Target, a DUF695 domain-containing protein from Burkholderiaceae: MGILKWLTVTLAFAACTAASAAPEEKAWEVLAAKDSAGNVRRIVRYRSDLPTWVQKASFASLVVISWPSGSPGGMPTKSESEQHYAFEDSLQAAEEWERTAVLAAAVTGEGKVQWHFLARSHDEFMRVLNKTLQGKPRLPITISLEKDPQWSNYRSFAGAR

Starting nanobody (VHH), numbered sequentially along the chain: EVQLQASGGGLVQAGGSLRLSCAASGRTSRIYAMAWFRQAPGKEREFVTAIIRSSGSTSYTDSVKGRFTISRDNAKNTVYLEMNSLKPEDTAVYYCATRSFSSGRFLENELLYHYWGQGTQVTVSS

The predicted pose of the binder on its target:
């Protein structure tokens, strides 16, 4: 009878095939909220999977960078969006190269853009940020440094779907 | 950083055809999708079409379906827009744009594109 093969080997085989392949089609998810007139008021981009080097036990720091938008409707202008993406691109690349942090989510709307990083430590994050900004004009950003060992912030994006 | 150069615009009579090109340079490995937007005088910029670089998957706004075709040449980091059966309402500046994050959602939303070209004028006379 082939019933015995389900016990240990089959279960290990099923576990190997199930979870690790799921996020391969998309690394990011996008959610958009609209007002009653159909205008987009909020956009959330979040990582649907994380690099294997981002382990919960080691990345217990949360850094949120906020950049105010000038528009009264709370969405960036074209020029602001270009500046936001230039900043995001340079910082994300630097933090991931150093493996000090990963950009887990970016939220646009309600008068600002907010970047949510899962970081190894606040000090390491700030070192890479300062290096990235060296010699550049002052940016209108504010920085929140938090501890989040449960990843409750990141789970709020992934769980909200 | 990615630089985009759009070209191929011009003046054409209604019913005519044009082919636009958008060549990307710089850190082109960061390109996930490329899109065309257009802006007519006095109007908001609107989505025309997009293509996902790796899969070749496309999206079109309804008003251009069956008339416009987007295609890609990944070796040249270039996308093309074949525009057929042109109408006066297709008159606009056509902009190309790129998205660097890997999501095929909301390809029509201009706030989800990182880099933009300067545009090329298309004028369709009646």

All structures and binding effects here are computed predictions that have not been tested experimentally.

## Variant 1

Against the starting sequence, L111I/Y113D is predicted to make a far poorer binder. In the binder's CDR3, L111 rests against target I43 and P76 and hydrogen-bonds through its backbone to target Y85, which binder Y113 only grazes. The variant cannot be placed reliably, so contacts do not explain the loss. Both mutations are dropped.

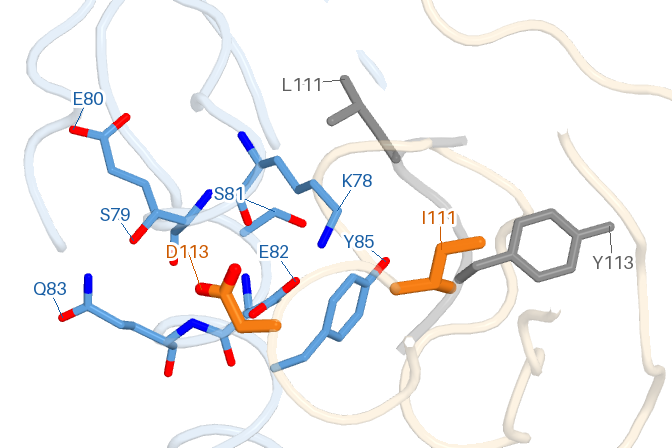
L111I/Y113D overlaid on the earlier pose, with old side chains gray, new ones orange and target residues, including K78, E82 and Y85, blue. Throughout, dashed lines are the polar contacts of just the one model drawn; some don't hold up in repeat predictions, and the text doesn't count them.

## Variant 2

The G104V/N109L variant's predicted grip on the target is tighter than before. In CDR3, N109 only brushes target V40 and I43, whereas leucine settles against V40. Matching a nonpolar side chain to this nonpolar patch plausibly helps. Position 104 makes no lasting contact as either residue, though valine could contribute by restricting the loop. This variant becomes the parent sequence.

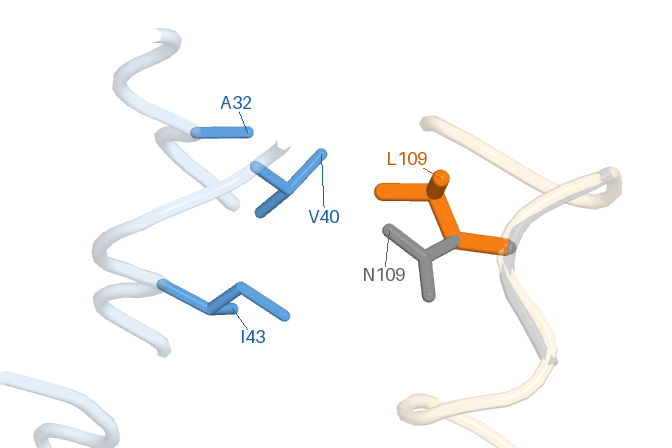
N109L beside target A32, V40 and I43.

## Variant 3

Following S100T/F101L/R105K, all in CDR3, the target is expected to be bound better than by the parent sequence. Binder R105 only skims target E29 and V30, while lysine forms a salt bridge with E29. Binder L101 keeps phenylalanine's contacts with target strand residues W28, V30 and R45, and position 100 stays off the interface.

Nearby packing rearranges, with binder F106 reaching target L31 and binder L112 trading target I43 for V30. The salt bridge may help, but no mutation is tested alone. All three are carried forward.

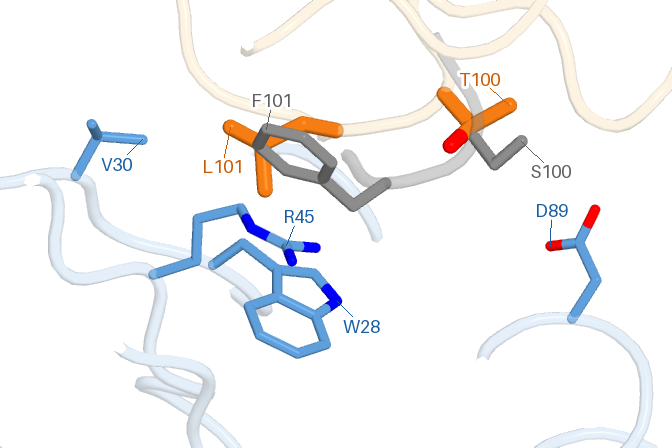
F101L and S100T with target W28, V30, R45 and D89.

## Variant 4

For L101D/S103K/L111I/Y113D, the computed binding verdict is strongly unfavorable. No dependable complex emerges. Aspartate at 101 would bring a charge to where leucine covers target W28 and V30, probably at a cost, while lysine replaces a serine at the fringe of that patch. However, L111I/Y113D has already fared badly and could account for the loss by itself. The parent sequence stays.

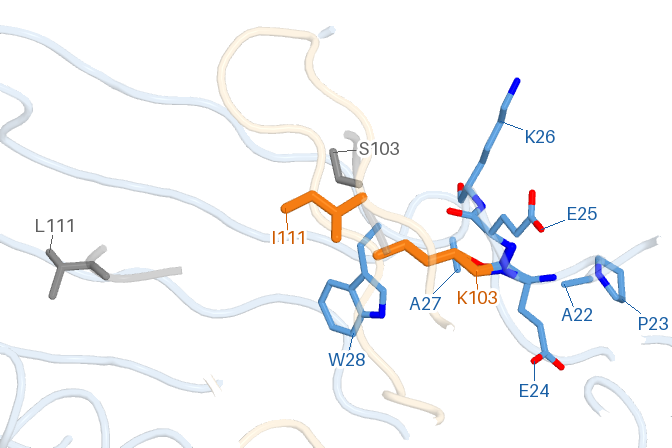
S103K and L111I, with the target stretch from A22 to W28.

## Variant 5

One would expect the S57R/S102G/H114Y variant to bind more weakly than the parent sequence. In CDR3, H114 lies against target helix residue Y85 and hydrogen-bonds to D89. Tyrosine keeps the Y85 contact but bonds to target E88 instead. Glycine at 102 exchanges serine's contacts with target E24 for a backbone bond to target W28, and CDR2 position 57 remains out of contact.

Packing against target E24, P76 and K78 is lost elsewhere, which may outweigh the new bonds. The mutations are discarded.

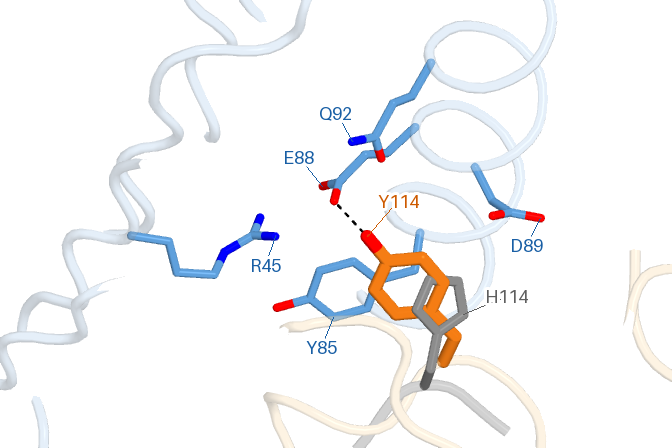
H114Y near target Y85, E88 and D89.

## Variant 6

Once Y32K/L101V is introduced, the modeled interaction strengthens. In CDR1, Y32 lies against target loop residues E24 and E25. Lysine touches only E25, though its charge may suit this acidic loop. The smaller V101 still reaches target W28, V30 and R45, while binder K105 loses its salt bridge to target E29. The contacts offer no clear reason for the gain. Both mutations enter the parent sequence.

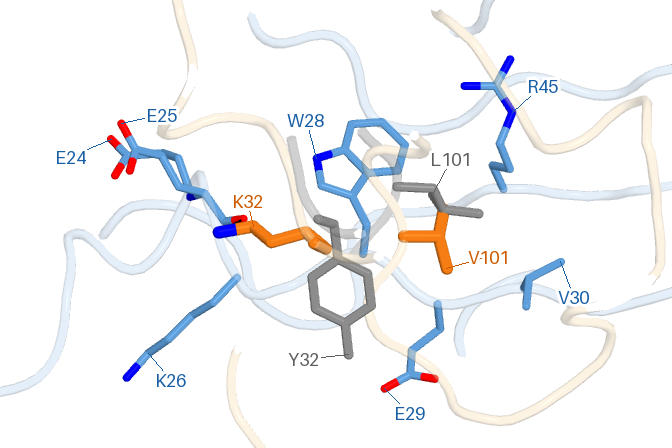
L101V and Y32K with target E24, E25, W28, V30 and R45.

## Variant 7

Relative to the parent sequence, S103I/L109M/Y113T is predicted to leave a much poorer binder. Of the replaced CDR3 residues, only L109 is well seated, against target V40 and I43, while S103 and Y113 are marginal. The variant has no trustworthy placement and is set aside. The same happens with the Y113D variants, hinting that Y113 supports the loop's shape, although it has not been changed alone.

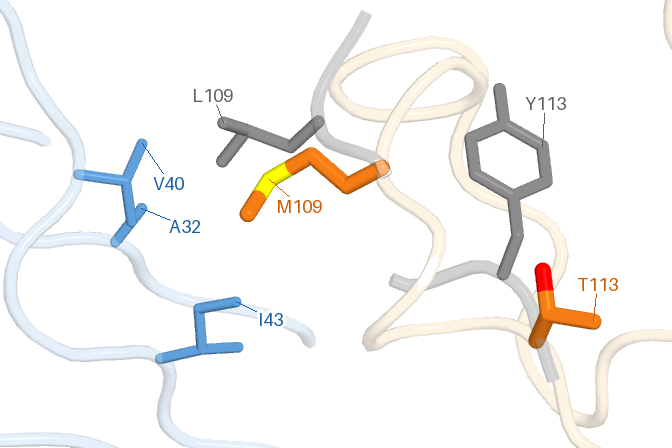
L109M and Y113T, with target A32, V40 and I43.

## Variant 8

The K32Y/V101F/H114Q/Y115F variant has a tighter modeled hold than the parent sequence. The restored Y32 hydrogen-bonds to target E25, which lysine merely touched, and the restored F101 covers target W28, V30 and R45, as valine did. Positions 114 and 115 give up their hydrogen bonds to target D89. Q114 now bonds to target Y85, and F115 still leans on D89.

The binder shifts, gaining backbone hydrogen bonds from its E1 to target D89 and its S102 to target W28, while its S103 also meets W28. The benefit may come from this overall reseating. All four mutations are kept.

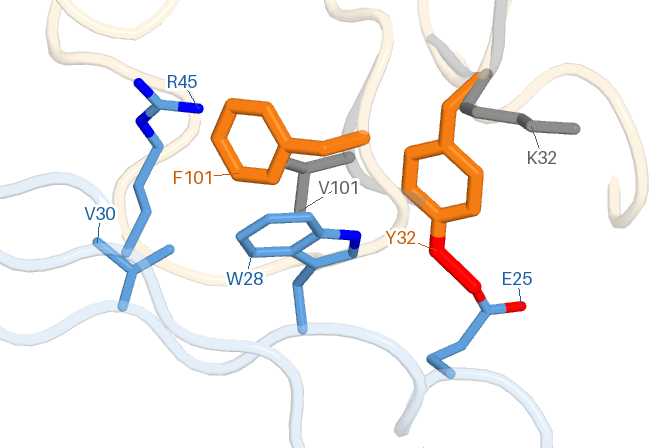
V101F and K32Y near target E25, W28, V30 and R45, with the old binder overlaid on the new pose.

## Variant 9

After K105Y/Q114A, the target is expected to be bound far worse than by the parent sequence. In the parent, K105 again forms a salt bridge with target E29. Tyrosine spreads over target A15, C16, E29 and V30 but cannot pair charges. Binder A114 touches target Y85 without glutamine's hydrogen bond, and the binder shifts. Added packing apparently does not replace these polar interactions, and neither mutation is kept.

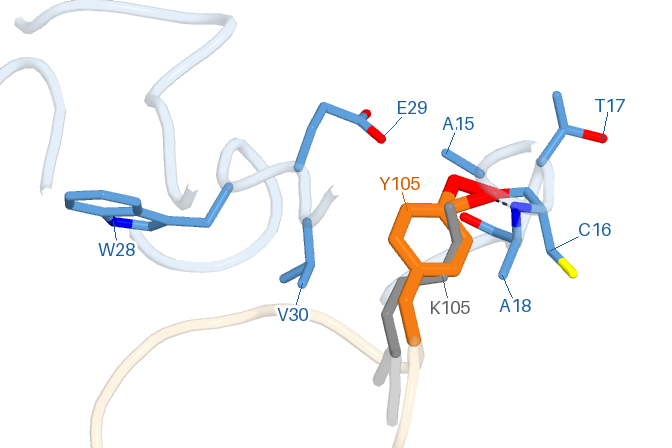
K105Y among target A15, C16, E29 and V30.

## Variant 10

The predicted verdict on Y32Q/F101R/Q114E is very unfavorable. Arginine at 101 leaves the target's W28/V30 patch to form salt bridges with helix residues E88 and D89. Binder Q32 and E114 lack the earlier hydrogen bonds to target E25 and Y85, respectively.

In the shifted complex, binder R30 loses its salt bridge to target D89. The new charge pairs therefore seem to come at the expense of established contacts. The parent sequence is retained.

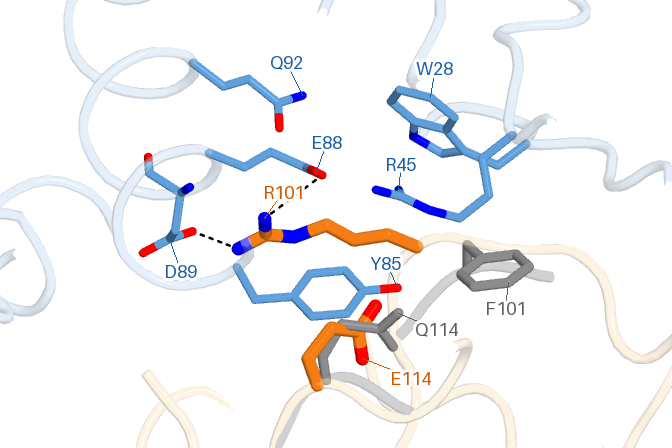
F101R and Q114E near target W28, Y85, E88 and D89, with the old binder overlaid on the new pose.

## Variant 11

Compared with the parent sequence, S102G/F115L is expected to bind more weakly. Binder G102 keeps the backbone pairing with target W28 and extends it to K26. Leucine at 115, however, loses phenylalanine's contact with target D89, and binder E1 loses its bond there too. Looser contact with the helix may outweigh the extra backbone bonding. The variant is not adopted.

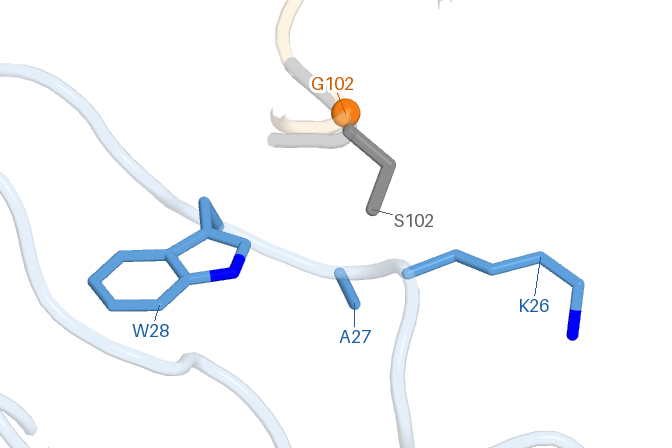
S102G alongside target K26, A27 and W28.

## Variant 12

With I52D/F101W/Q114F/F115N in place, the computed interaction weakens sharply. No reliable binding geometry is found, so explanations are tentative. Tryptophan may be too large for the site on target W28 and V30, and F114 cannot supply glutamine's side-chain hydrogen bond to target Y85. Asparagine removes the ring that meets target D89, while CDR2 residue I52 has no stable contact to lose. The parent sequence stands.

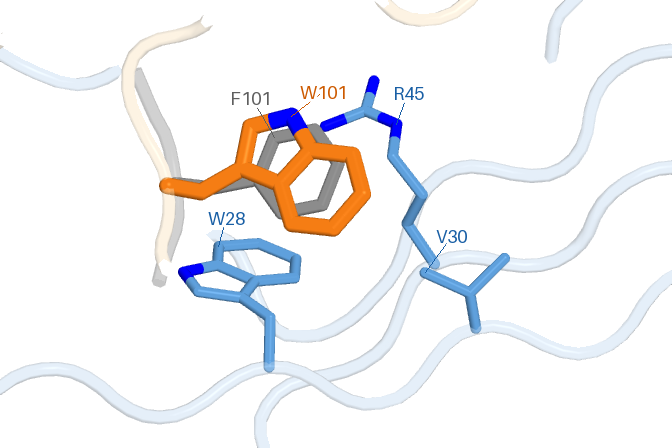
F101W with target W28, V30 and R45.

## Variant 13

S103G/K105L is predicted to yield a far poorer binder than the parent sequence. Leucine at 105 loses both the salt bridge to target E29 and the contact with V30, and glycine at 103 keeps little of serine's contact with target W28. The binder shifts. Together with the K105Y variant, this suggests that a positive charge suits position 105, though neither isolates it. Both mutations are dropped.

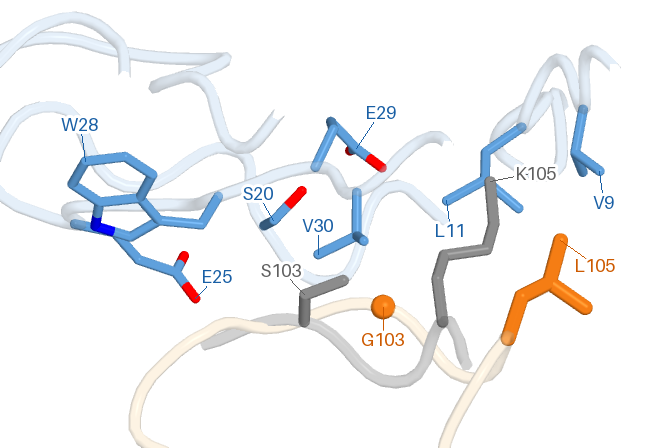
K105L and S103G near target W28, E29 and V30.

## Variant 14

The V104I/L111V/F115E variant's predicted grip is much looser than before. Binder L111 spans target I43 and M75. The shorter valine meets M75 and P76 but misses I43, while keeping the backbone bond to target Y85. Glutamate at 115 loses contact with target D89, plausibly through charge repulsion, and position 104 still makes no lasting contact. Binder E1, S103 and L112 also lose contacts. Nothing is carried forward.

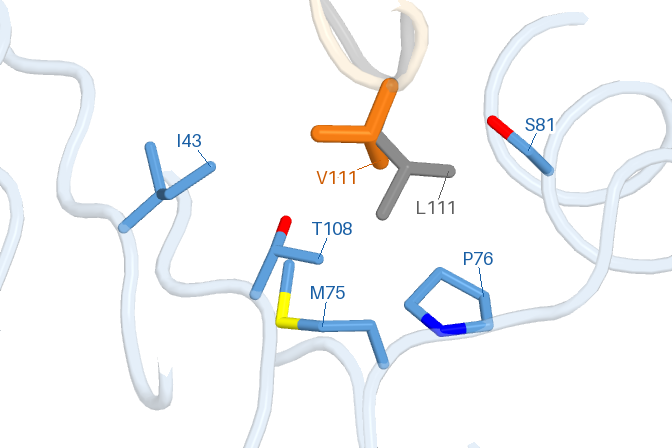
L111V near target I43, M75 and P76, with the old binder overlaid on the new pose.

## Variant 15

Following R30H/L112P, binding is predicted to be far worse than with the parent sequence. CDR1 residue R30 forms a salt bridge with target D89, and CDR3 residue L112 nestles against target V30 and R45. The variant cannot be positioned with confidence. Histidine, being shorter and mostly neutral, would probably lose the bridge, and proline could distort CDR3. Neither is retained.

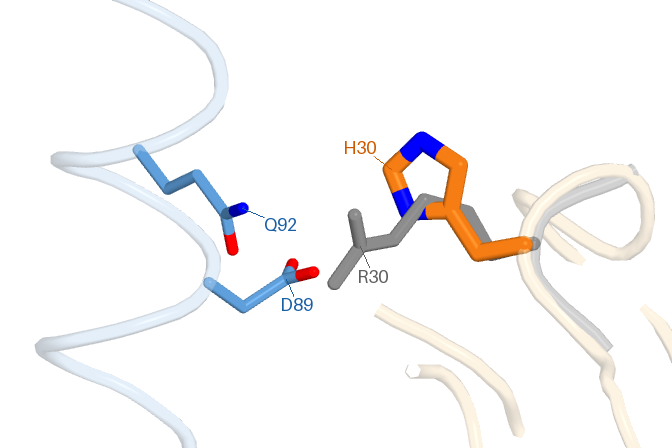
R30H overlaid on the earlier pose, with target D89 and Q92.

## Variant 16

For I52Q/S102L/L109Q/L112N, the modeled verdict is heavily unfavorable. In the parent, L109 covers target V40, and L112 covers target V30 and R45, so polar amides probably sacrifice hydrophobic packing. Leucine at 102 might also crowd the backbone pairing with target W28, while position 52 lies off the interface. Without a credible complex, these remain guesses. The parent sequence is unchanged.

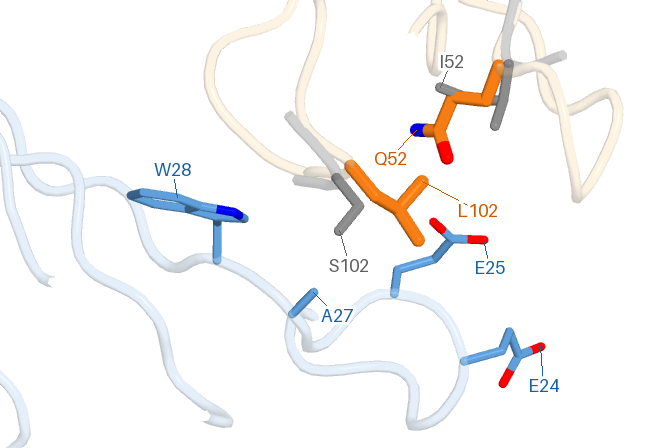
S102L and I52Q overlaid on the earlier pose, with target E24, E25, A27 and W28.

## Variant 17

One would expect V104T/L109N/Q114H/F115Y to bind much more weakly than the parent sequence. Three of these mutations restore starting residues. N109 has only glancing contact with target V40, H114 lacks the hydrogen bond to target Y85, and Y115 bonds to target D89 as binder E1 loses its bond there. Binder T104 just grazes target K26. The result is consistent with the earlier gains involving these positions but does not separate them. The variant is discarded.

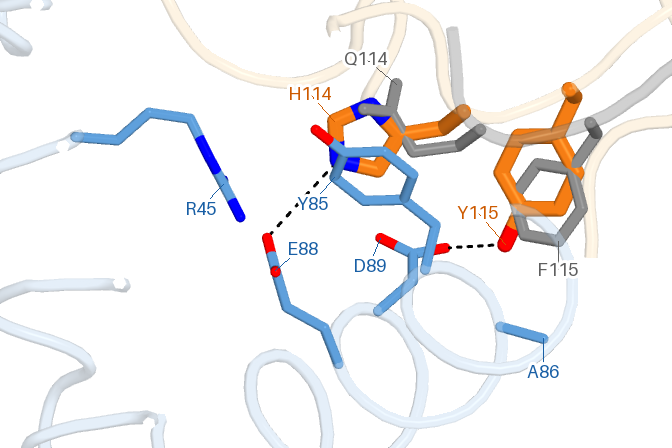
Q114H and F115Y beside target Y85, E88 and D89.

## Variant 18

Once Y32A/F101T/S103F is introduced, the predicted interaction weakens greatly. The variant has no well-defined placement. Alanine removes the group that hydrogen-bonds to target E25, and phenylalanine at 103 may crowd target W28. Since the similarly sized valine is tolerated at 101, any penalty from threonine may reflect polarity more than size. These mutations are not kept.

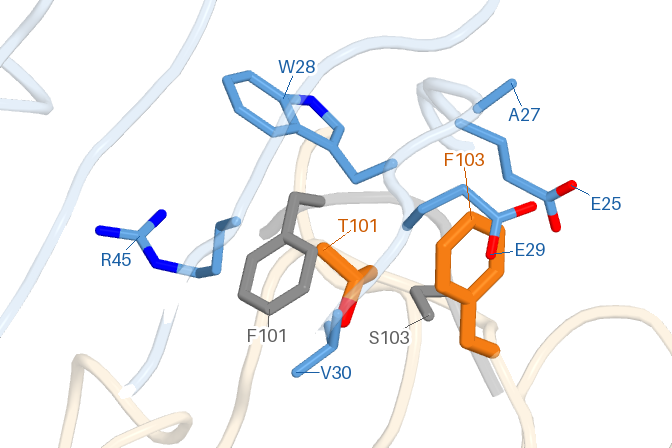
F101T and S103F with target W28, E29, V30 and R45.

## What this target wants from a binder

The best design overall is variant 8: EVQLQASGGGLVQAGGSLRLSCAASGRTSRIYAMAWFRQAPGKEREFVTAIIRSSGSTSYTDSVKGRFTISRDNAKNTVYLEMNSLKPEDTAVYYCATRTFSSVKFLELELLYQFWGQGTQVTVSS

It differs from the start by S100T/G104V/R105K/N109L/H114Q/Y115F and is predicted to bind far better, with a confidently modeled interface.

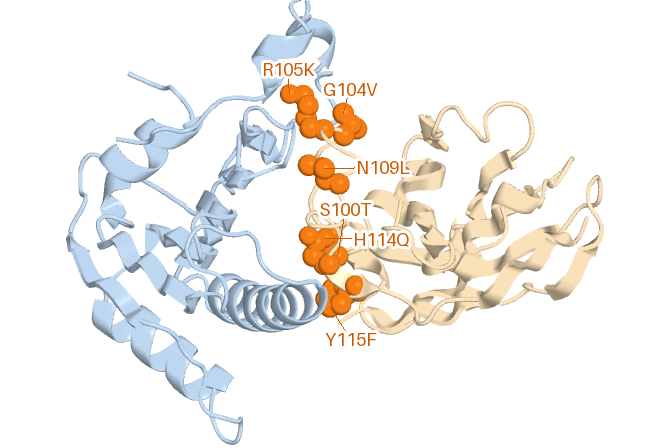
The whole final complex, with the target pale blue, the binder pale orange and side chains that differ from the start as orange spheres.

The predictions favor a CDR3 that lays nonpolar side chains across the target's strands. Binder position 101 accepts phenylalanine, leucine or valine over target W28 and V30. Binder F106, L109, L111 and L112 extend that coverage toward target A32, V40, I43 and M75. Serines at 102 and 103 fit alongside target W28.

Around this core, the models favor positive residues facing target acids, with binder K105 at E29 and binder R27 and R30 at D89. They also favor binder Q114 hydrogen-bonding to target Y85, binder F115 against target D89, and tyrosine or lysine at 32 beside target E25.

Because mutations are always tested in groups, individual preferences are inferences. With that limit, the predictions argue against polar, charged or oversized residues at 101, glycine or bulky residues at 102 and 103, uncharged residues at 105, and replacing L109, L111, L112 or Y113.